# Side-chain changes in a nanobody against PilT

The target is the twitching motility protein PilT.

Target sequence: MSSNNKFVLDANVFIEAYNRYYSFDIAPSFWNALFEHAKSGNIISIDRVKQEINNFHKDDELSKWINNNFAQWFEPTDKEEVIDTYRKIITWAVNQNQYLDIAKNDFASVADSWLVAFAKTYNFIVVTHEQFNADIKKRIPIPNVCRAFNVQYVNTFEMLRRLNIKLG

Starting nanobody, numbered sequentially along the chain: QVQLVESGGGLVQAGGSLRLSCAASGFTSNTILMNWFRRAPGKEREFVAAILLFVDRAFYTDSVQGRFTISRDHAKNTVSLQMNSLRPEDTAVYYCAALIIRRGGTREYWGQGTRVTVSA

In silico complex, binder last:
Amino acid sequence: MSSNNKFVLDANVFIEAYNRYYSFDIAPSFWNALFEHAKSGNIISIDRVKQEINNFHKDDELSKWINNNFAQWFEPTDKEEVIDTYRKIITWAVNQNQYLDIAKNDFASVADSWLVAFAKTYNFIVVTHEQFNADIKKRIPIPNVCRAFNVQYVNTFEMLRRLNIKLG
Amino acid sequence: QVQLVESGGGLVQAGGSLRLSCAASGFTSNTILMNWFRRAPGKEREFVAAILLFVDRAFYTDSVQGRFTISRDHAKNTVSLQMNSLRPEDTAVYYCAALIIRRGGTREYWGQGTRVTVSA
């Protein structure tokens, strides 16, 4: 039986939790919940998100947890069906009059495009703090792509509610 | 291994033209984009032009739109940048780059650059 409680996390879910909620010693329950729900198949991320986090967070507590505790749940994106979806998403993006050409080029290079491709391919809900924006030109927001491809997206707090996660 | 070698740079007067070439070895069907970037003295690298290979769609930064043309020769594994109506502000080192799908993600490969100097 398919579940609608399958979430794929963008980089900012990890980064903002780390920066906003504090250190791991203040609210370990959040990180434990991510770990436990990843074991259950409800929470996942992708290899490109891991790469982005590691580029900006070196030898800190987040990078250690990412690489030691959560590593096995960063799924590869080099699968043919993900690449096929990615090509459709990039083709859509380049045909949009809303965005500047530099935004289209950057979108092809960042994890965001692969995140939505993965989510569309395997029927995951994207977790992001980004907002839909009909007027932005200089970047392509994850929610704008999700809407175009009929991919559900929620923020971290909605994910926590859907998984009945209570932080103590 | 993917290797990129730029050529065609030089000194040219304002209003003139140059054609840059980027010879690619190890070019594969998993190449997403071929790019030209440039770095003017004292500035960061900036996007100039790209070609999205699976649909042959070209993109340009605003300041070069209508003056520069990116193209590729699939048979020769080359990407070219035709630069017309050159201005002194186009003076920079021009870099060819490729964005390629590899195991574990996408990887960016860079050439060494070719210098373009546009005199007033």

All structures and binding outcomes here are computed predictions, and none has been checked by experiment.

## L52V+T106N

With L52V+T106N, predicted binding goes up. In CDR3, Thr106 hydrogen-bonds to the target's Arg48 and Trp114, whereas Asn106 bonds to Arg48 and the backbone of Ala108, plausibly because its amide reaches farther. In CDR2, shortening Leu52 to valine leaves only light contact with the target's Ile90 and Val94. Neither change can be credited alone, and both enter the running best.

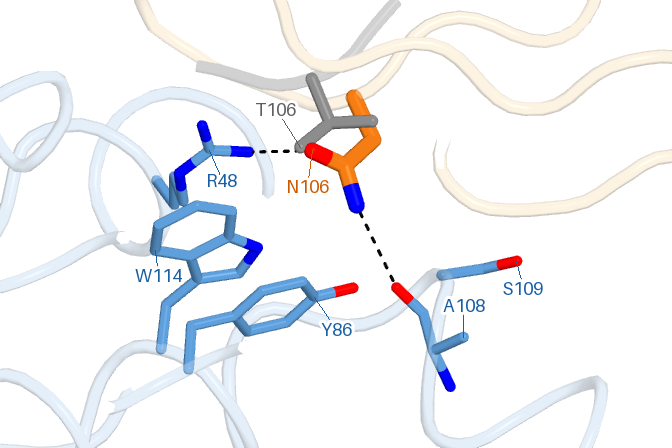
T106N beside target Arg48, Ala108 and Trp114, with the old side chain gray, the new one orange and target residues blue. Throughout, dashed lines are the polar contacts of just the one model drawn; the text follows the consensus of the predictions, so the two can differ.

## I32L+L33F+V55I

Altering the binder by I32L+L33F+V55I loosens its modelled grip. Leu32 rests against the target's Tyr86, as isoleucine did. Phe33 presses on target Ile90, Asn105 and Ala108, where leucine only brushed the last two, and Ile55 sits more firmly on target Thr91. However, the binder's Arg57 and Leu99 lose their packing against target Val94 and Ser109, respectively, so the added bulk may disturb the fit elsewhere.

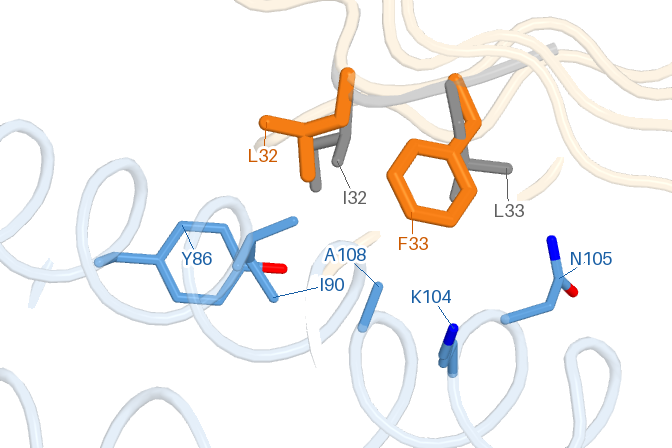
L33F and I32L near target Tyr86, Ile90, Asn105 and Ala108.

## I32F+N106D

When I32F+N106D is introduced, the predicted complex is far weaker. The variant cannot be placed reliably on the target, so there are no new contacts to interpret. Aspartate lacks the donor group with which Asn106 can bond to the backbone of target Ala108, and phenylalanine might crowd target Tyr86, but both explanations are conjecture.

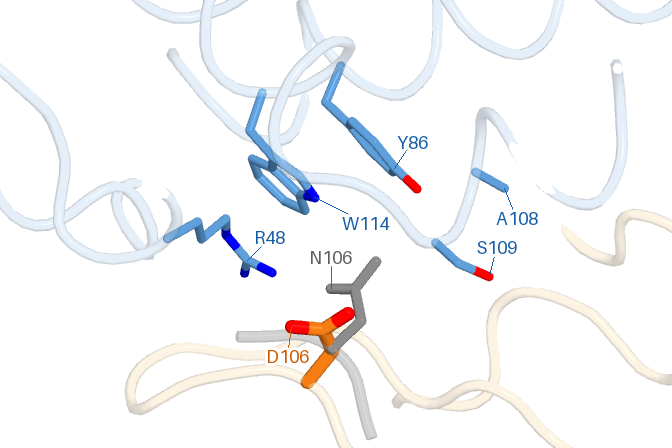
N106D, laid onto the earlier design's pose, with target Arg48, Tyr86, Ala108 and Trp114.

## F54E+G104K+R107K

The F54E+G104K+R107K substitutions sharply reduce computed affinity, again leaving the binding geometry uncertain. In the running best, Phe54 lies against the target's Arg87 and Ile90, Gly104 skims its Asp47, Arg48 and Gln51, and Arg107 has no lasting partner. Putting a charge where a ring covered a hydrophobic side chain is plausibly costly, although this variant does not isolate that effect.

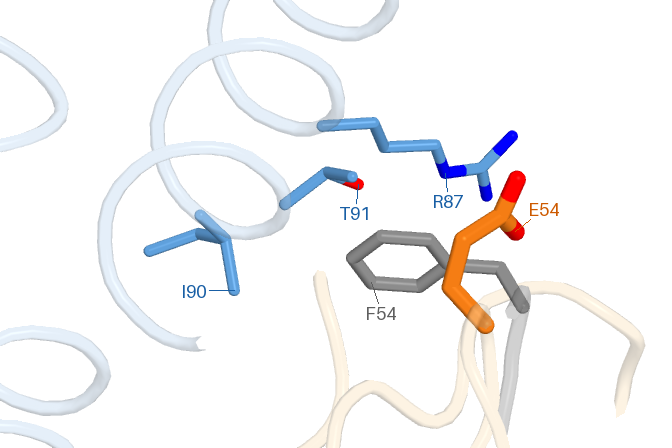
F54E with target Arg87, Ile90 and Thr91.

## L33F

The predicted effect of L33F alone is that binding gets much weaker. The ring turns leucine's glancing contact with target Asn105 and Ala108 into close packing, and the binder's Arg103 gains a contact with target Asp78. These gains do not explain the loss. Both variants carrying Phe33 fare poorly, which suggests that the site suits the smaller, more adaptable leucine.

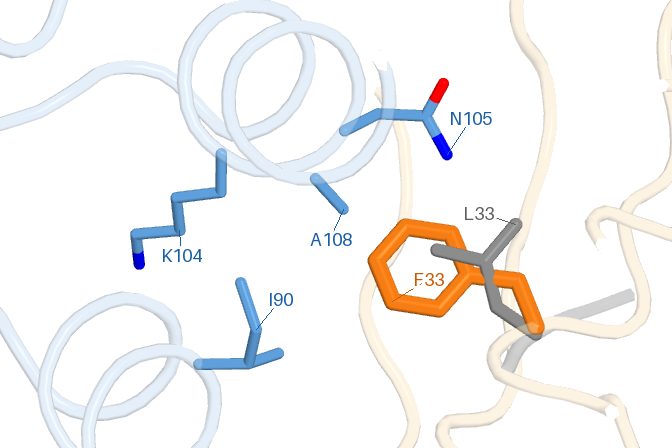
L33F with target Ile90, Lys104, Asn105 and Ala108.

## G104K

With G104K alone, predicted binding falls steeply. Glycine lightly meets the target's Asp47, Arg48 and Gln51, while lysine grazes only Gln51 and forms no salt bridge to Asp47. A long, positive side chain may be hard to accommodate near target Arg48, though the contacts do not settle the cause.

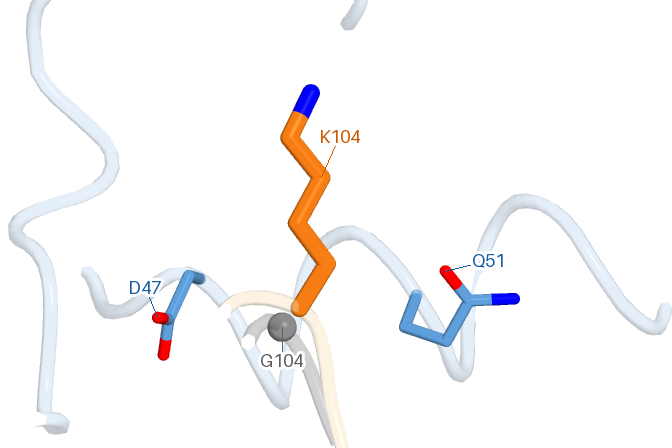
G104K beside target Asp47 and Gln51.

## E108Y

Changing the binder by E108Y tightens its predicted grip. Glu108 in CDR3 has no stable partner on the target, but Tyr108 hydrogen-bonds to target Asn105. The binder's Asn106 also settles against target Trp114. Tyrosine's long, rigid side chain probably carries a polar group to a spot that glutamate does not hold. The change joins the running best.

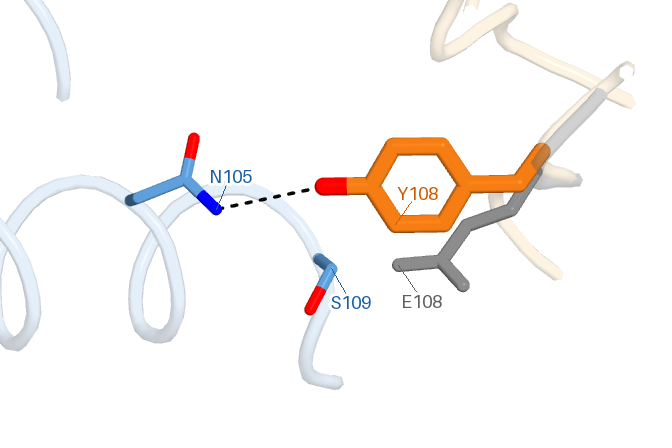
E108Y with target Asn105 and Ser109.

## V55I+R102G+R107Y

When V55I+R102G+R107Y is introduced, the modelled complex is tighter. Ile55, one carbon larger than valine, makes fuller contact with target Thr91. In CDR3, the backbone hydrogen bond to target Arg48 passes from position 102 to Gly105, perhaps because the new glycine lets the loop rearrange. Tyr107 brushes target Gln51, and Asn106 loses a hydrogen bond to target Trp114. All three changes are carried forward, with their separate contributions unknown.

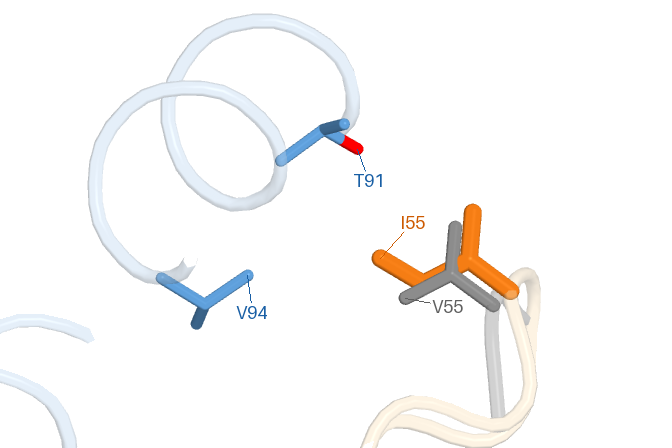
V55I beside target Thr91 and Val94.

## L99K

The L99K substitution greatly reduces predicted affinity. Leu99 covers the target's Ala108 and Ser109, whereas lysine keeps only Ser109 and adds a hydrogen bond to it. The binder's Leu33 also comes away from target Ala108, and Asn106 loses its bond to target Tyr86 and its packing against Trp114. The new bond probably cannot repay the lost packing and the cost of partly burying a charge.

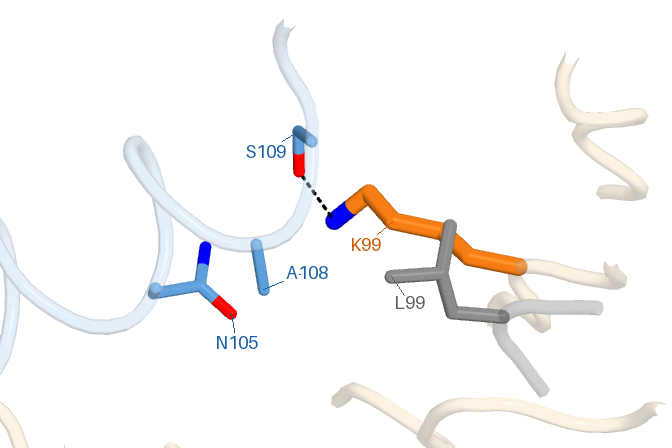
L99K with target Asn105, Ala108 and Ser109.

## S29D+V52G

The expected effect of S29D+V52G is that binding gets much weaker. Position 29 bonds to target Arg87 through its backbone, and aspartate keeps that bond without adding a salt bridge. Gly52 gives up valine's light contact with target Ile90 and Val94, which the binder's Ile55 now meets. Meanwhile, Leu33 loses target Ala108, and Phe59 loses target Lys104 and Asn105. Val52 may brace its neighbours, but Asp29 could share the blame.

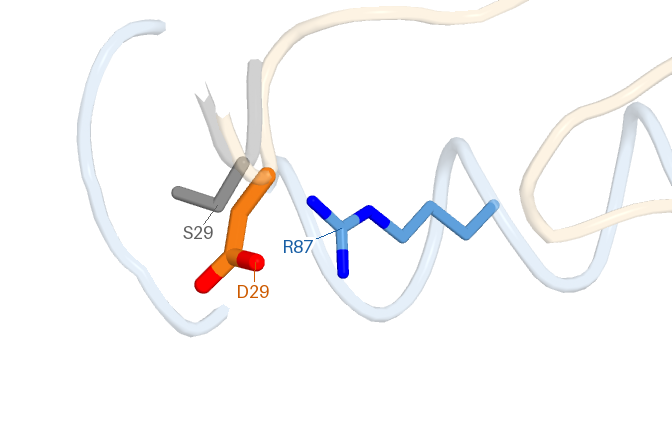
S29D beside target Arg87.

## F59Q+G104A

With F59Q+G104A, predicted binding stays about level. Phe59 spans the target's Val94, Asp101, Lys104 and Asn105. Glutamine retains Asp101 and Asn105 and hydrogen-bonds to the latter. The binder's Ala104 now rests on target Asp47, and Ile55 reaches target Val94, but Arg57 and Tyr108 lose their bonds to the target's Val94 backbone and Asn105, respectively. Gains and losses seem to cancel, and the running best is unchanged.

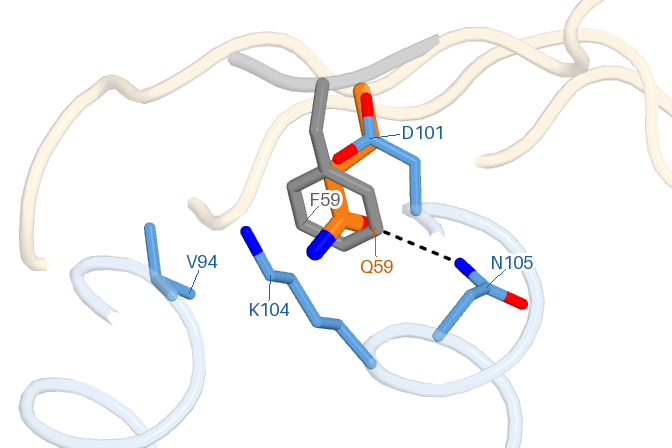
F59Q with target Val94, Asp101, Lys104 and Asn105.

## A50H

Altering the binder by A50H loosens its computed grip considerably. Alanine only just reaches target Asn105, while histidine presses against it and forms a hydrogen bond. In exchange, the binder's Asn35 and Phe59 lose their contacts with that residue, and Arg57 loses its bond to the backbone of target Val94. The ring appears to displace existing partners from a crowded site.

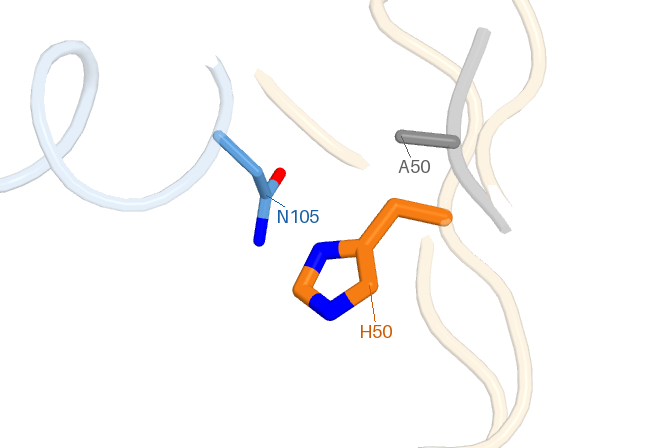
A50H beside target Asn105.

## I32W+N106S

When I32W+N106S is introduced, the predicted complex is weaker. Trp32 meets target Tyr86, as isoleucine does, without gaining another partner. Ser106 keeps the bond to target Arg48 but loses asparagine's contacts with Tyr86, Ala108 and Trp114, probably because it is too short. The binder's Ser29, Leu33 and Gly105 lose contacts too, and either change could be responsible.

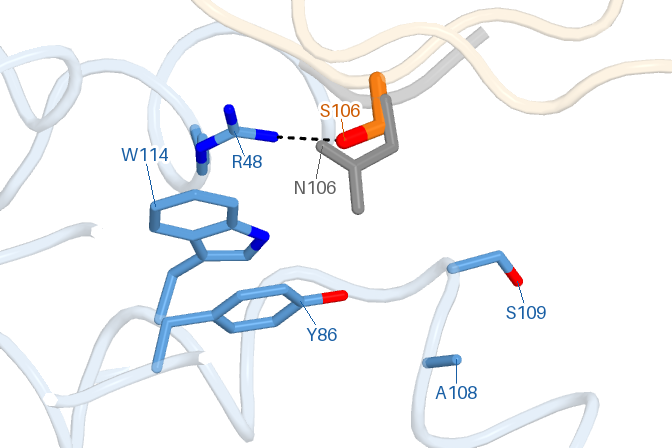
N106S with target Arg48, Tyr86, Ala108 and Trp114.

## I32L+I55V+F59Y

The I32L+I55V+F59Y substitutions strongly reduce modelled affinity. Leu32 stays on target Tyr86, Val55 draws back from target Thr91, and Tyr59 trades contact with target Lys104 for a hydrogen bond to Asn105. The binder's Val52 and Ile101 gain some packing, but Leu33, Arg57 and Leu99 each lose an interaction. Even conservative changes can apparently combine to shift the wider interface.

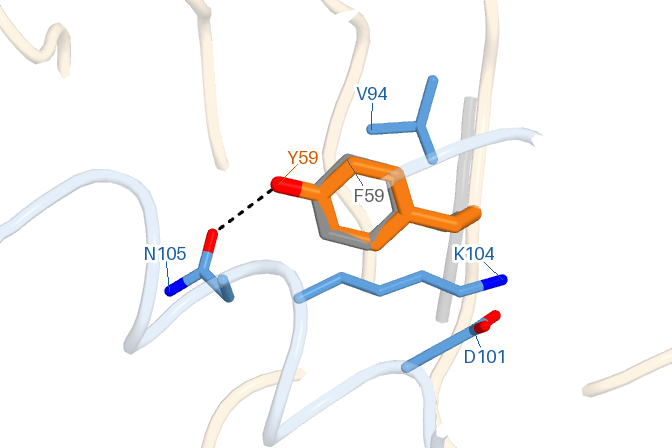
F59Y with target Val94, Asp101, Lys104 and Asn105.

## R103Q

The predicted effect of R103Q is that binding gets neither stronger nor weaker. Arg103 makes no consistent contact, and glutamine merely grazes target Asp78. The position seems peripheral, and the running best keeps arginine.

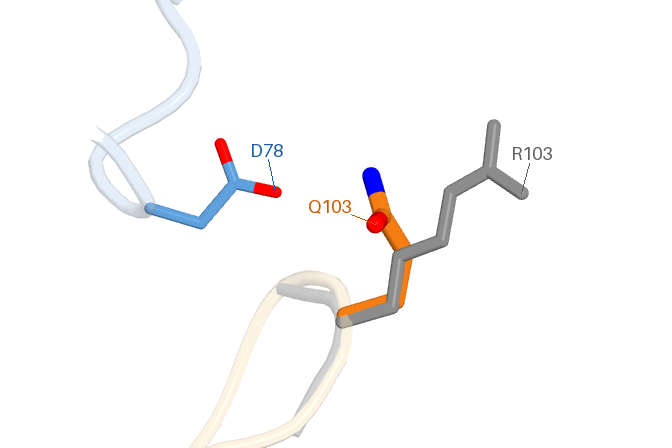
R103Q beside target Asp78.

## V52I+F59Y+I101V

With V52I+F59Y+I101V, predicted binding drops a long way. Ile52 leans on target Val94, and Tyr59 again bonds to target Asn105 while losing Lys104. The shorter Val101 keeps target Trp114 but no longer reaches Ile83. The binder's Leu33, Asn106 and Tyr108 also lose interactions. Both Tyr59 variants fare badly, which casts suspicion on the added hydroxyl, though neither tests it alone.

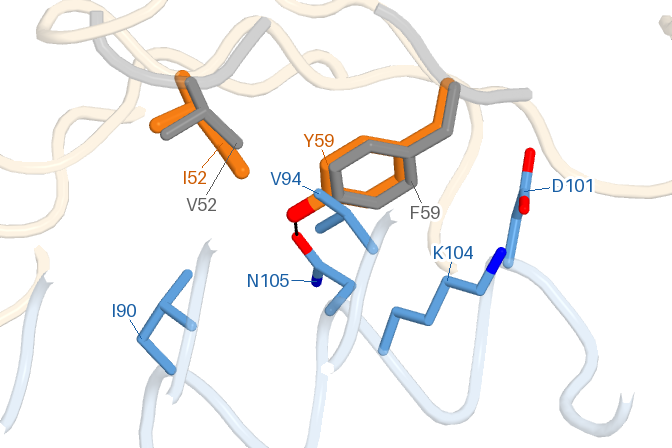
F59Y and V52I with target Ile90, Val94, Asp101, Lys104 and Asn105.

## The resulting design

The overall best carries L52V+V55I+R102G+T106N+R107Y+E108Y. It is predicted to bind far better than the starting nanobody, and its interface is modelled with confidence.

Final sequence: QVQLVESGGGLVQAGGSLRLSCAASGFTSNTILMNWFRRAPGKEREFVAAIVLFIDRAFYTDSVQGRFTISRDHAKNTVSLQMNSLRPEDTAVYYCAALIIGRGGNYYYWGQGTRVTVSA

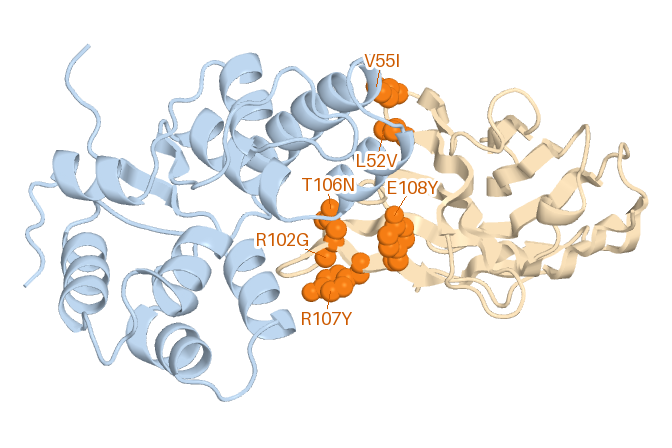
The whole complex, with the target pale blue, the binder pale orange and side chains that differ from the start as orange spheres.

## What PilT wants from a binder

The predictions favor closely fitted hydrophobic side chains across this mostly helical site. The binder's Ile32 and Ile101 cover target Tyr86, Ile83 and Trp114, while Leu33 and Leu99 cover the small target residues Ala108 and Ser109. In CDR2, Phe54 and Ile55 meet target Arg87, Ile90 and Thr91. Phe59 and the framework's Phe47 lie around target Asp101 and Asn105, although glutamine at 59 is tolerated alongside Ala104.

They also favor polar groups with enough reach. Asn106 links target Arg48, Tyr86 and the Ala108 backbone, Tyr108 and Asn35 bond to target Asn105, and Arg57 holds target Val94 and Asn95. Of the retained changes, only E108Y shows its predicted benefit in isolation.

The clearest things to avoid are bulky rings at binder positions 33 and 50 and lysine at 99 or 104. Combined changes argue more tentatively against glycine at 52, glutamate at 54, tyrosine at 59, and aspartate or serine at 106. In these models, a new contact is seldom worth having if it displaces the interactions around it.